# An antibody Fv at the helices of an HPt domain

The starting design is an antibody Fv set against a mostly helical face of an HPt domain-containing protein from Oscillospiraceae. All structures and binding outcomes here are computed, not measured.

Target: MDSDALLAALPQTGVAVSEALNRFMGNQELYLSFLLRLPQAMELPAIRQALQQQQADVFYTKIHNLKGLSGNLSLLPIAQLSQQLLEEYREHGLNHPQRLESILQQIDAAAAPLIQLLKQYGAVFPQGGPL

Starting design: VH: DVQLQESGPSLVKPSQTLSLTCSVTGDSITTGKWSWIRKFPGNRLEYMGYVLGPTFTRYNPSLKSRISITRDTSKNQYYLDLNSVTTEDTATYYCANLLKDYWGQGTLVTVSA VL: DIVLTQSPATLSVTPGNSVSLSCRASQSIYKFLHWYQQKSHESPRLLIKAASIRESGIPSRFSGSGSGTDFTLSINSVETEDFGMYFCQQVYDEPWTFGGGTKLEIK

Structure prediction before any mutation:
Amino acid sequence: MDSDALLAALPQTGVAVSEALNRFMGNQELYLSFLLRLPQAMELPAIRQALQQQQADVFYTKIHNLKGLSGNLSLLPIAQLSQQLLEEYREHGLNHPQRLESILQQIDAAAAPLIQLLKQYGAVFPQGGPL
Amino acid sequence: DVQLQESGPSLVKPSQTLSLTCSVTGDSITTGKWSWIRKFPGNRLEYMGYVLGPTFTRYNPSLKSRISITRDTSKNQYYLDLNSVTTEDTATYYCANLLKDYWGQGTLVTVSA
Amino acid sequence: DIVLTQSPATLSVTPGNSVSLSCRASQSIYKFLHWYQQKSHESPRLLIKAASIRESGIPSRFSGSGSGTDFTLSINSVETEDFGMYFCQQVYDEPWTFGGGTKLEIK
């Protein structure tokens, strides 16, 4: 997939490209370089592991980082859900784990179109690595 | 194959709520961005808004608080509600997923007394 | 809102000839522009994405060019099946907007 095609498809995954490009000073290549790292940078498996093991400080640190990452890359649905995750944690800690997991499942669903799009970009441009 | 089908009334009176259903077969609405778009007489297209995931929605500011887009994943359907309609809301309404170029066939809704 | 101005509003052409359709944006949208075709009684169909990238299954006689504010859809050797409406759409900034359309009709 051409990088122009990837960029033009991002709005359909809930990415606010105008906000992102303004923040990156119009540098599309730099913005894409951060997006290519997104699946690893989100650390969703580690967030779930911290929840399952009731590691409150680890859980908080990681969801706070997820909110920052999604905000900096203008991933609007993920940023909104991450904020909800933070609000639930701040009010109830890990005492409502089914509610926290429900929000994490919504993050999976919101991220899926973007992750699939990024895989197609990697498959078209043979960058290697598991997709 | 994926199909989108709009359904709902073809005639609505002014001040009422226009309610449309998009039934999706061949793909799941659980993920992705599911939109409503309308075409006015004279061929002007307007992007109305979308739902992405269970709670993320964005609407064209021109529609203000009149619009609501919701979904029911158990039926694989999503919905348009447009309240307080006027004759200016007469249009052909399409449901769509633009990333995948999925479009319904369109349904003409006439708003008249 | 980003305004897209399409010209001409109507373009009459004899099949076999080539045409160019214009779309001009009120501000730079980089290459965040798509072209759609809509024939009578049909839903729109994506032709060109990202200003210049032909969608799968679209005949090679369709091509797109431009970036920033000025964009062109070209149809080389128009065929009778090509008559209908053509719309550009920007996806740079919400709300996403469409151009007013160009009607391509037989001369």

Numbering is sequential along each chain. Binder residues carry VH or VL; all others are the target's.

VL covers the target's N-terminal stretch. VL K31 forms a salt bridge with D4, VL F32 lies across L7, A8, V17 and L21, and CDR-L3 meets P11 and S18. VH K33 and VH L99 touch Q12, while CDR-H2 reaches L76, P77, Q80 and Q106.

Each variant is made from, and compared with, the best design so far, called the reference.

## CDR-L1 and CDR-H2

Problem: If we make VL Y30R, do we lose predicted affinity?

Solution: No, we gain it, and this variant becomes the reference. Arginine keeps the tyrosine's contact with L21 and adds hydrogen bonds to Q28 and the G26 backbone. Its long stem and polar tip seem to suit a hydrophobic spot bordered by acceptors, outweighing a lost contact between VL I53 and D2.

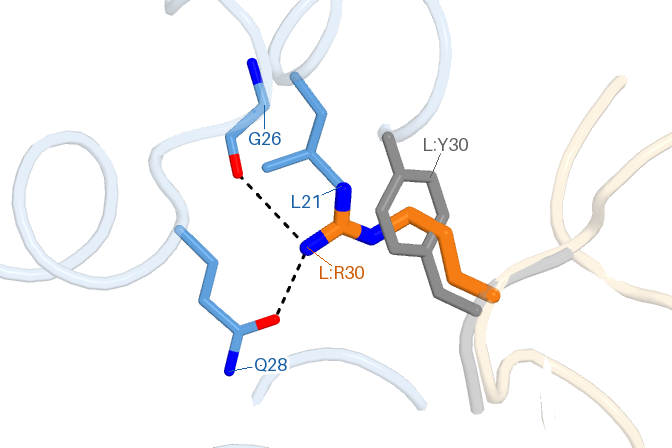
VL Y30R beside L21, G26 and Q28, with the old side chain gray, the new one orange and target residues blue. Only one of the repeated predictions is pictured each time, with dashes for its possible hydrogen bonds; the text follows the consensus of the predictions, so the two can differ.

Problem: Does VH L52Y improve modelled binding?

Solution: Yes, modelled binding goes up, and the mutation is carried forward. Leucine rests against P77 alone. Tyrosine also reaches T13, G14 and A110, hydrogen bonding to the T13 and A110 backbones, while VH T31 picks up P113. The longer, hydroxyl-tipped side chain probably helps by bridging separate target segments.

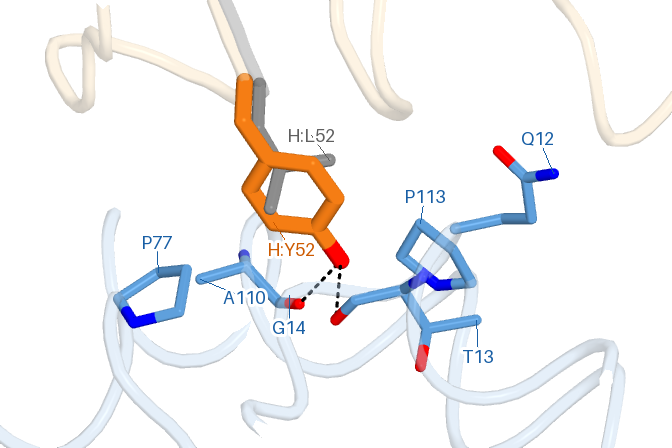
VH L52Y among T13, G14, P77 and A110.

## Loops facing the N-terminal helices

Problem: Is VL Y92R likely to reinforce the interaction?

Solution: No, it is predicted to undermine it severely. Tyrosine lies against S18, whereas the arginine variant cannot be placed reliably on the target. The ring may matter, but there are no new contacts to interpret.

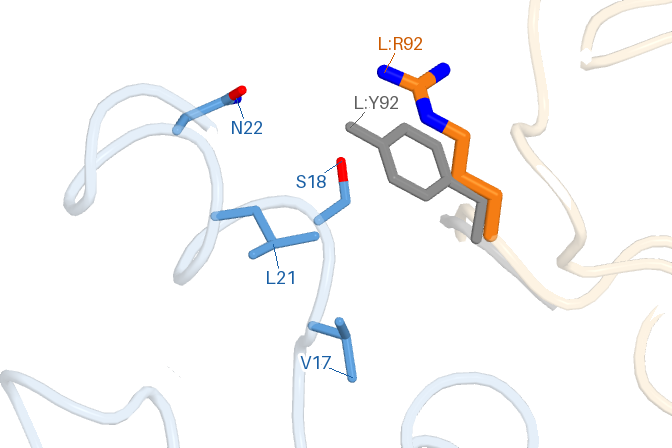
VL Y92R near V17, S18, L21 and N22.

Problem: True or false: the variant with VH L98Y and VL A50I is predicted to bind less tightly than the reference.

Solution: True, far less tightly. In the reference, VH L98 only grazes Q12, and VL A50 grazes D4, A5 and A8. The variant yields no dependable structure of the complex. Both side chains grow, so crowding is plausible, but neither can be singled out.

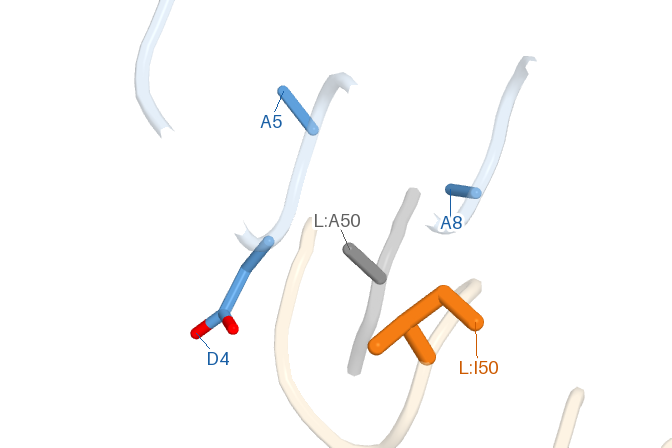
VL A50I beside D4, A5 and A8.

Problem: Could VH L98Y with VL R30A weaken the interaction?

Solution: Yes, the prediction is much weaker binding, with no trustworthy placement. Alanine cannot make the hydrogen bonds that VL R30 offers G26 and Q28. That may explain the drop, although VH L98Y could contribute too.

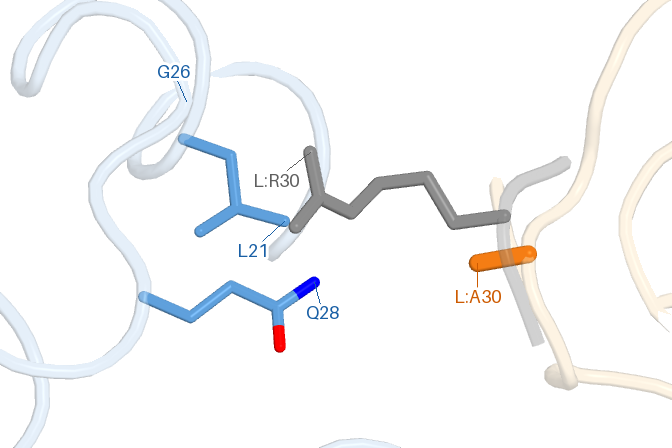
VL R30A beside L21, G26 and Q28.

Problem: If we make VL A50Y and VL Y92K, do we lose affinity?

Solution: Yes, predicted affinity falls sharply. A large ring replaces the methyl group near D4, A5 and A8, and a flexible cation replaces the ring on S18. How this variant sits is uncertain, and either change could be responsible.

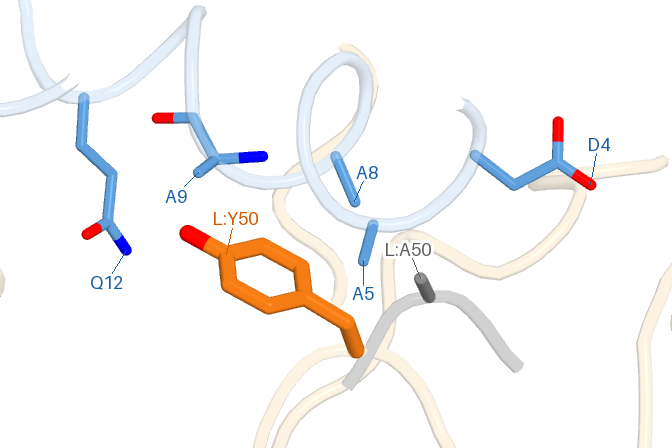
VL A50Y near D4, A5, A8, A9 and Q12.

Problem: Does VL R30N make the Fv bind better?

Solution: No, it is predicted to bind far worse. Asparagine merely brushes L21 and Q28, losing arginine's packing and its hydrogen bonds to G26 and Q28. Polarity alone appears insufficient here without reach.

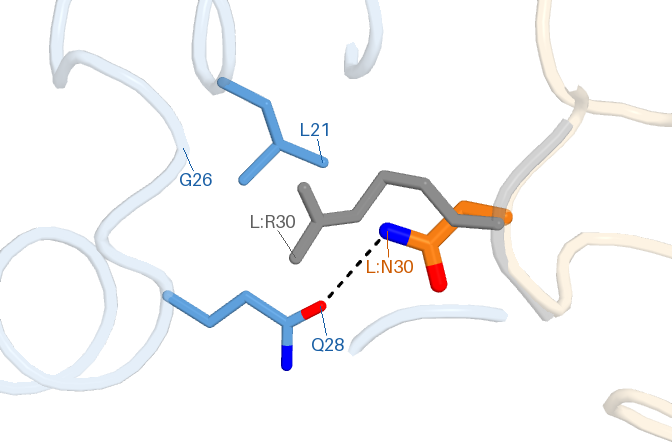
VL R30N beside L21, G26 and Q28.

## The surface from L7 to L21

Problem: Are VH K33N and VL F32V together likely to reinforce the interaction?

Solution: Yes, it is predicted to strengthen, and this variant becomes the reference. VH N33 gives up lysine's hydrogen bond to the P11 backbone and only skims Q12. VL V32 keeps L7 and A8 but releases P11, V17 and L21. Meanwhile VH L99 gains A9 and VL Y92 gains V17. Smaller side chains may let their neighbours settle closer, though neither mutation can take the credit alone.

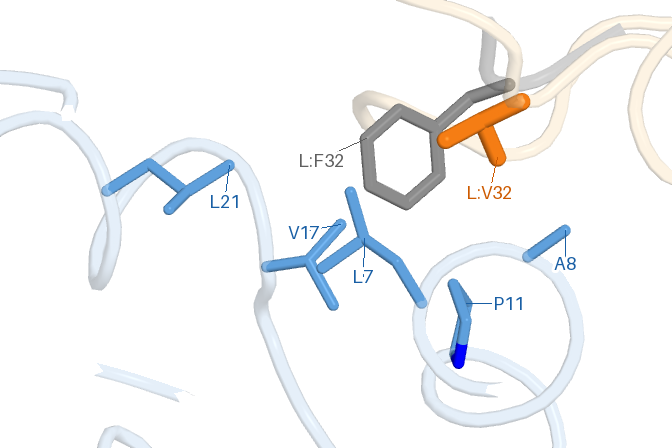
VL F32V among L7, A8, P11, V17 and L21.

Problem: True or false: the VL V91Y variant has weaker computed binding than the reference.

Solution: True, it is weaker. Tyrosine keeps valine's contact with P11 and adds Q12, but VL H34 loses A8 and VH Y52 loses P113. The extra bulk may shift the Fv, trading a local gain for losses elsewhere.

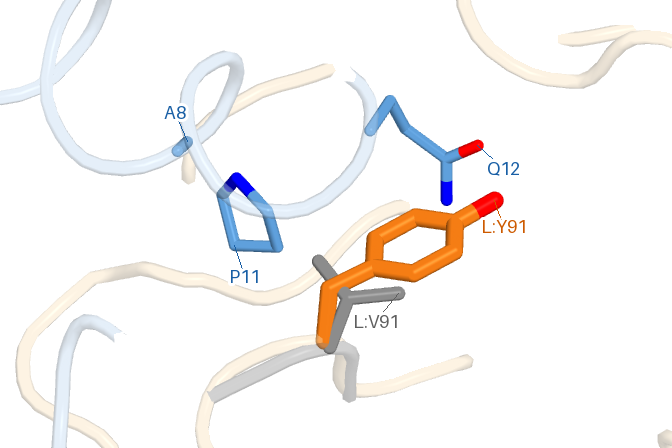
VL V91Y beside A8, P11 and Q12.

Problem: Could VL Y92G weaken the interaction?

Solution: Yes, it is expected to. The main-chain hydrogen bond to S18 survives, but the ring's packing against V17, S18 and L21 disappears. VL R30 also loses its hydrogen bonds and VL V32 loses L7, although VH N33 gains a bond to the Q12 backbone. The ring seems to steady the neighbouring CDR-L1 contacts.

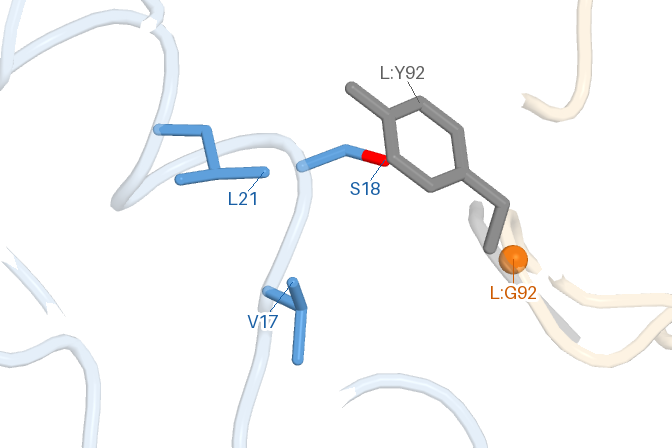
VL Y92G beside V17, S18 and L21.

## CDR-H2 and the VL loops

Problem: If we make VH F56I and VL A50K, do we lose affinity?

Solution: Yes, computed affinity falls steeply, and no reliable arrangement emerges. VH F56 spreads over L76, P77 and Q80, which isoleucine may cover poorly. Lysine may also be too large at VL 50, despite the acidic D4 nearby. The two effects cannot be separated.

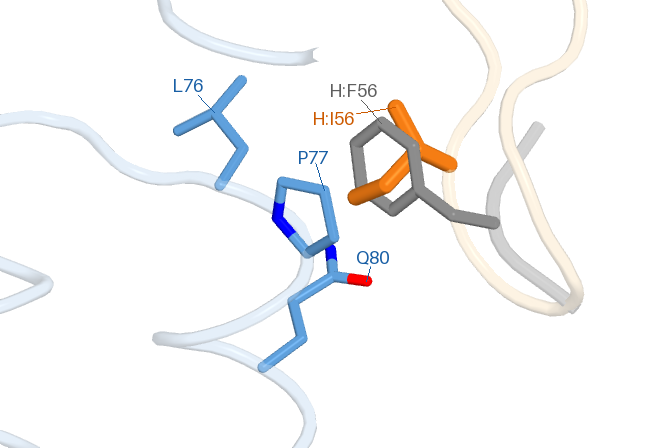
VH F56I beside L76, P77 and Q80.

Problem: Does VH P54A with VL Y92R improve binding?

Solution: No, modelled binding is worse. VH A54 touches Q106 as proline does. VL R92 adds a side-chain hydrogen bond to S18 but lacks tyrosine's packing. VL R30 loses L21 and G26, and VL V32 loses L7, while VH N33 bonds to the Q12 backbone. The resemblance to VL Y92G suggests the missing ring matters, without clearing VH P54A.

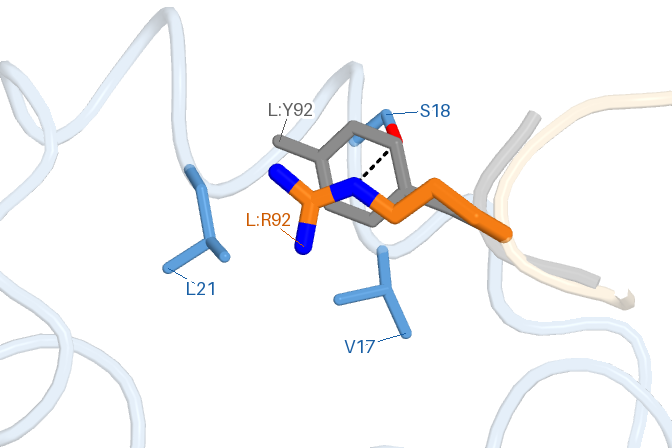
VL Y92R beside V17, S18 and L21.

## Around A8, P11 and Q12

Problem: Is the interaction likely to be reinforced by VH L98M with VL V91G?

Solution: No, it is predicted to stay about the same, so the reference stands. Methionine, like leucine, hardly reaches Q12. Glycine gives up most of valine's contact with P11, while VH N33 now rests on Q12. The VL V91 contact seems dispensable, at least in this pairing.

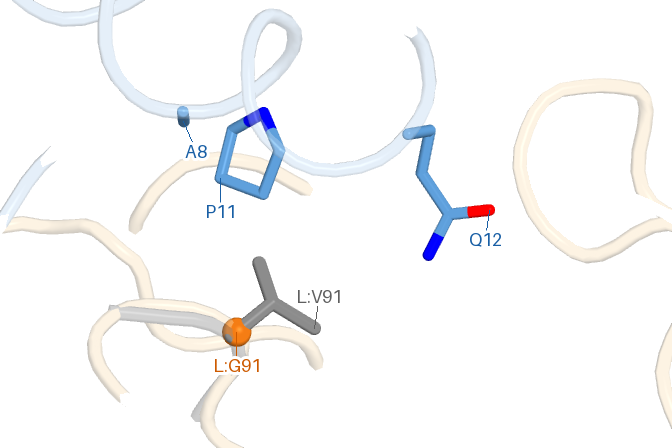
VL V91G beside A8, P11 and Q12.

Problem: True or false: the variant with VH N33S and VL V32A is expected to bind less tightly than the reference.

Solution: True, expected binding drops. Serine meets Q12 more closely than asparagine, but alanine loses valine's hold on L7 and scarcely reaches A8. VL V91 moves from P11 to A8, VL A50 gains A5, VL H34 loses A8 and VL Y92 loses V17. Alanine may underfill the site, though the serine's share is unknown.

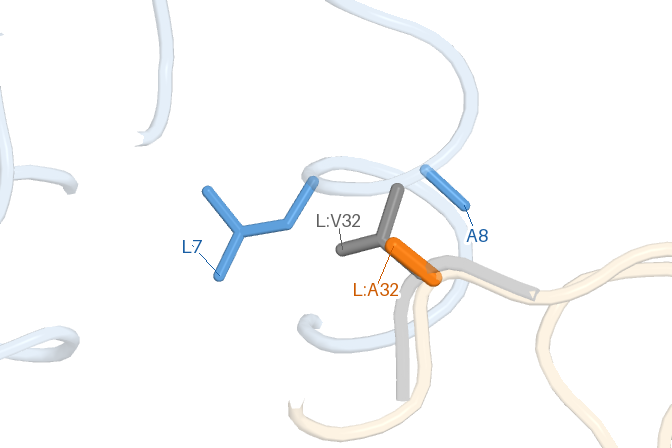
VL V32A beside L7 and A8.

Problem: Could VH L98T weaken the interaction?

Solution: Unlikely; predicted binding stays similar, and the reference is unchanged. Leucine and threonine both just graze Q12, so this side chain probably contributes little directly.

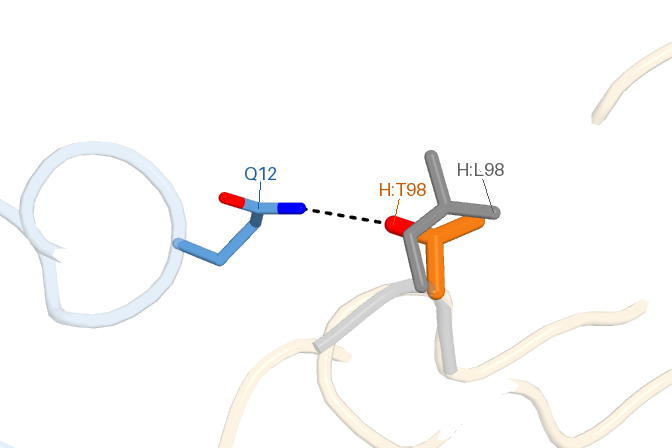
VH L98T near Q12.

Problem: If we make VH T31S and VL V32A, do we lose affinity?

Solution: Yes, predicted affinity falls. Serine, lacking threonine's methyl group, keeps P113 but loses A109. VL A32 again withdraws from L7 and A8, with the same shifts at VL H34, VL V91 and VL Y92, while VH N33 gains a bond to the Q12 backbone. The repetition points toward VL V32A without isolating it.

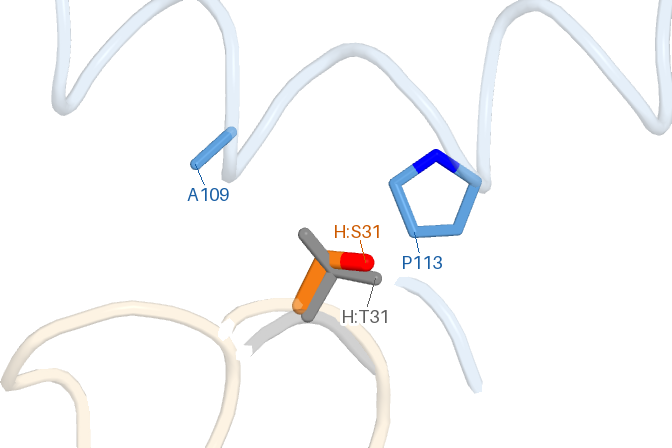
VH T31S beside A109 and P113.

## What the target wants from a binder

The best design carries VL Y30R, VL F32V, VH K33N and VH L52Y. It is predicted to bind far better than the starting design, with a confidently modelled interface.

Final design: VH: DVQLQESGPSLVKPSQTLSLTCSVTGDSITTGNWSWIRKFPGNRLEYMGYVYGPTFTRYNPSLKSRISITRDTSKNQYYLDLNSVTTEDTATYYCANLLKDYWGQGTLVTVSA VL: DIVLTQSPATLSVTPGNSVSLSCRASQSIRKVLHWYQQKSHESPRLLIKAASIRESGIPSRFSGSGSGTDFTLSINSVETEDFGMYFCQQVYDEPWTFGGGTKLEIK

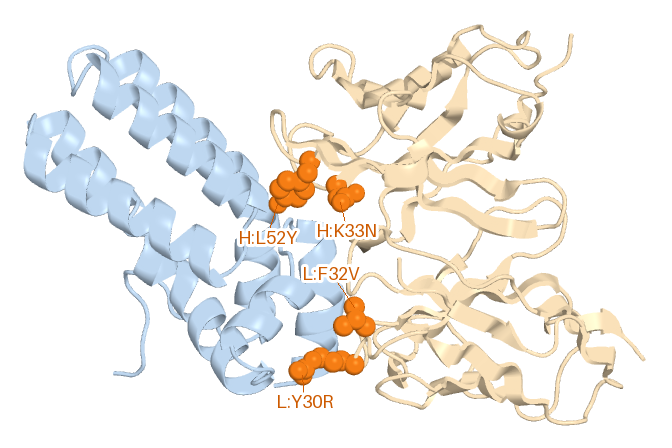
The final complex, with the target pale blue, the binder pale orange and side chains that differ from the start as orange spheres.

The predictions favor side chains that combine packing with hydrogen bonds to the target's backbone: arginine at VL 30, reaching L21, G26 and Q28, and tyrosine at VH 52, linking T13, P77 and A110. They also favor keeping the ring of VL Y92 over V17, S18 and L21. VH F56 on the P77 patch and the VL K31 salt bridge to D4 persist, though neither is tested alone.

Near A8, P11 and Q12, the predictions favor moderate size: valine at VL 32 paired with asparagine at VH 33, and a compact residue at VL 91. VH 98 tolerates threonine and, in one pairing, methionine.

The predictions argue against shortening VL R30, replacing VL Y92 with glycine or a cation, and placing tyrosine at VL 91. Paired mutations also cast doubt on alanine at VL 32, tyrosine at VH 98 and bulky residues at VL 50.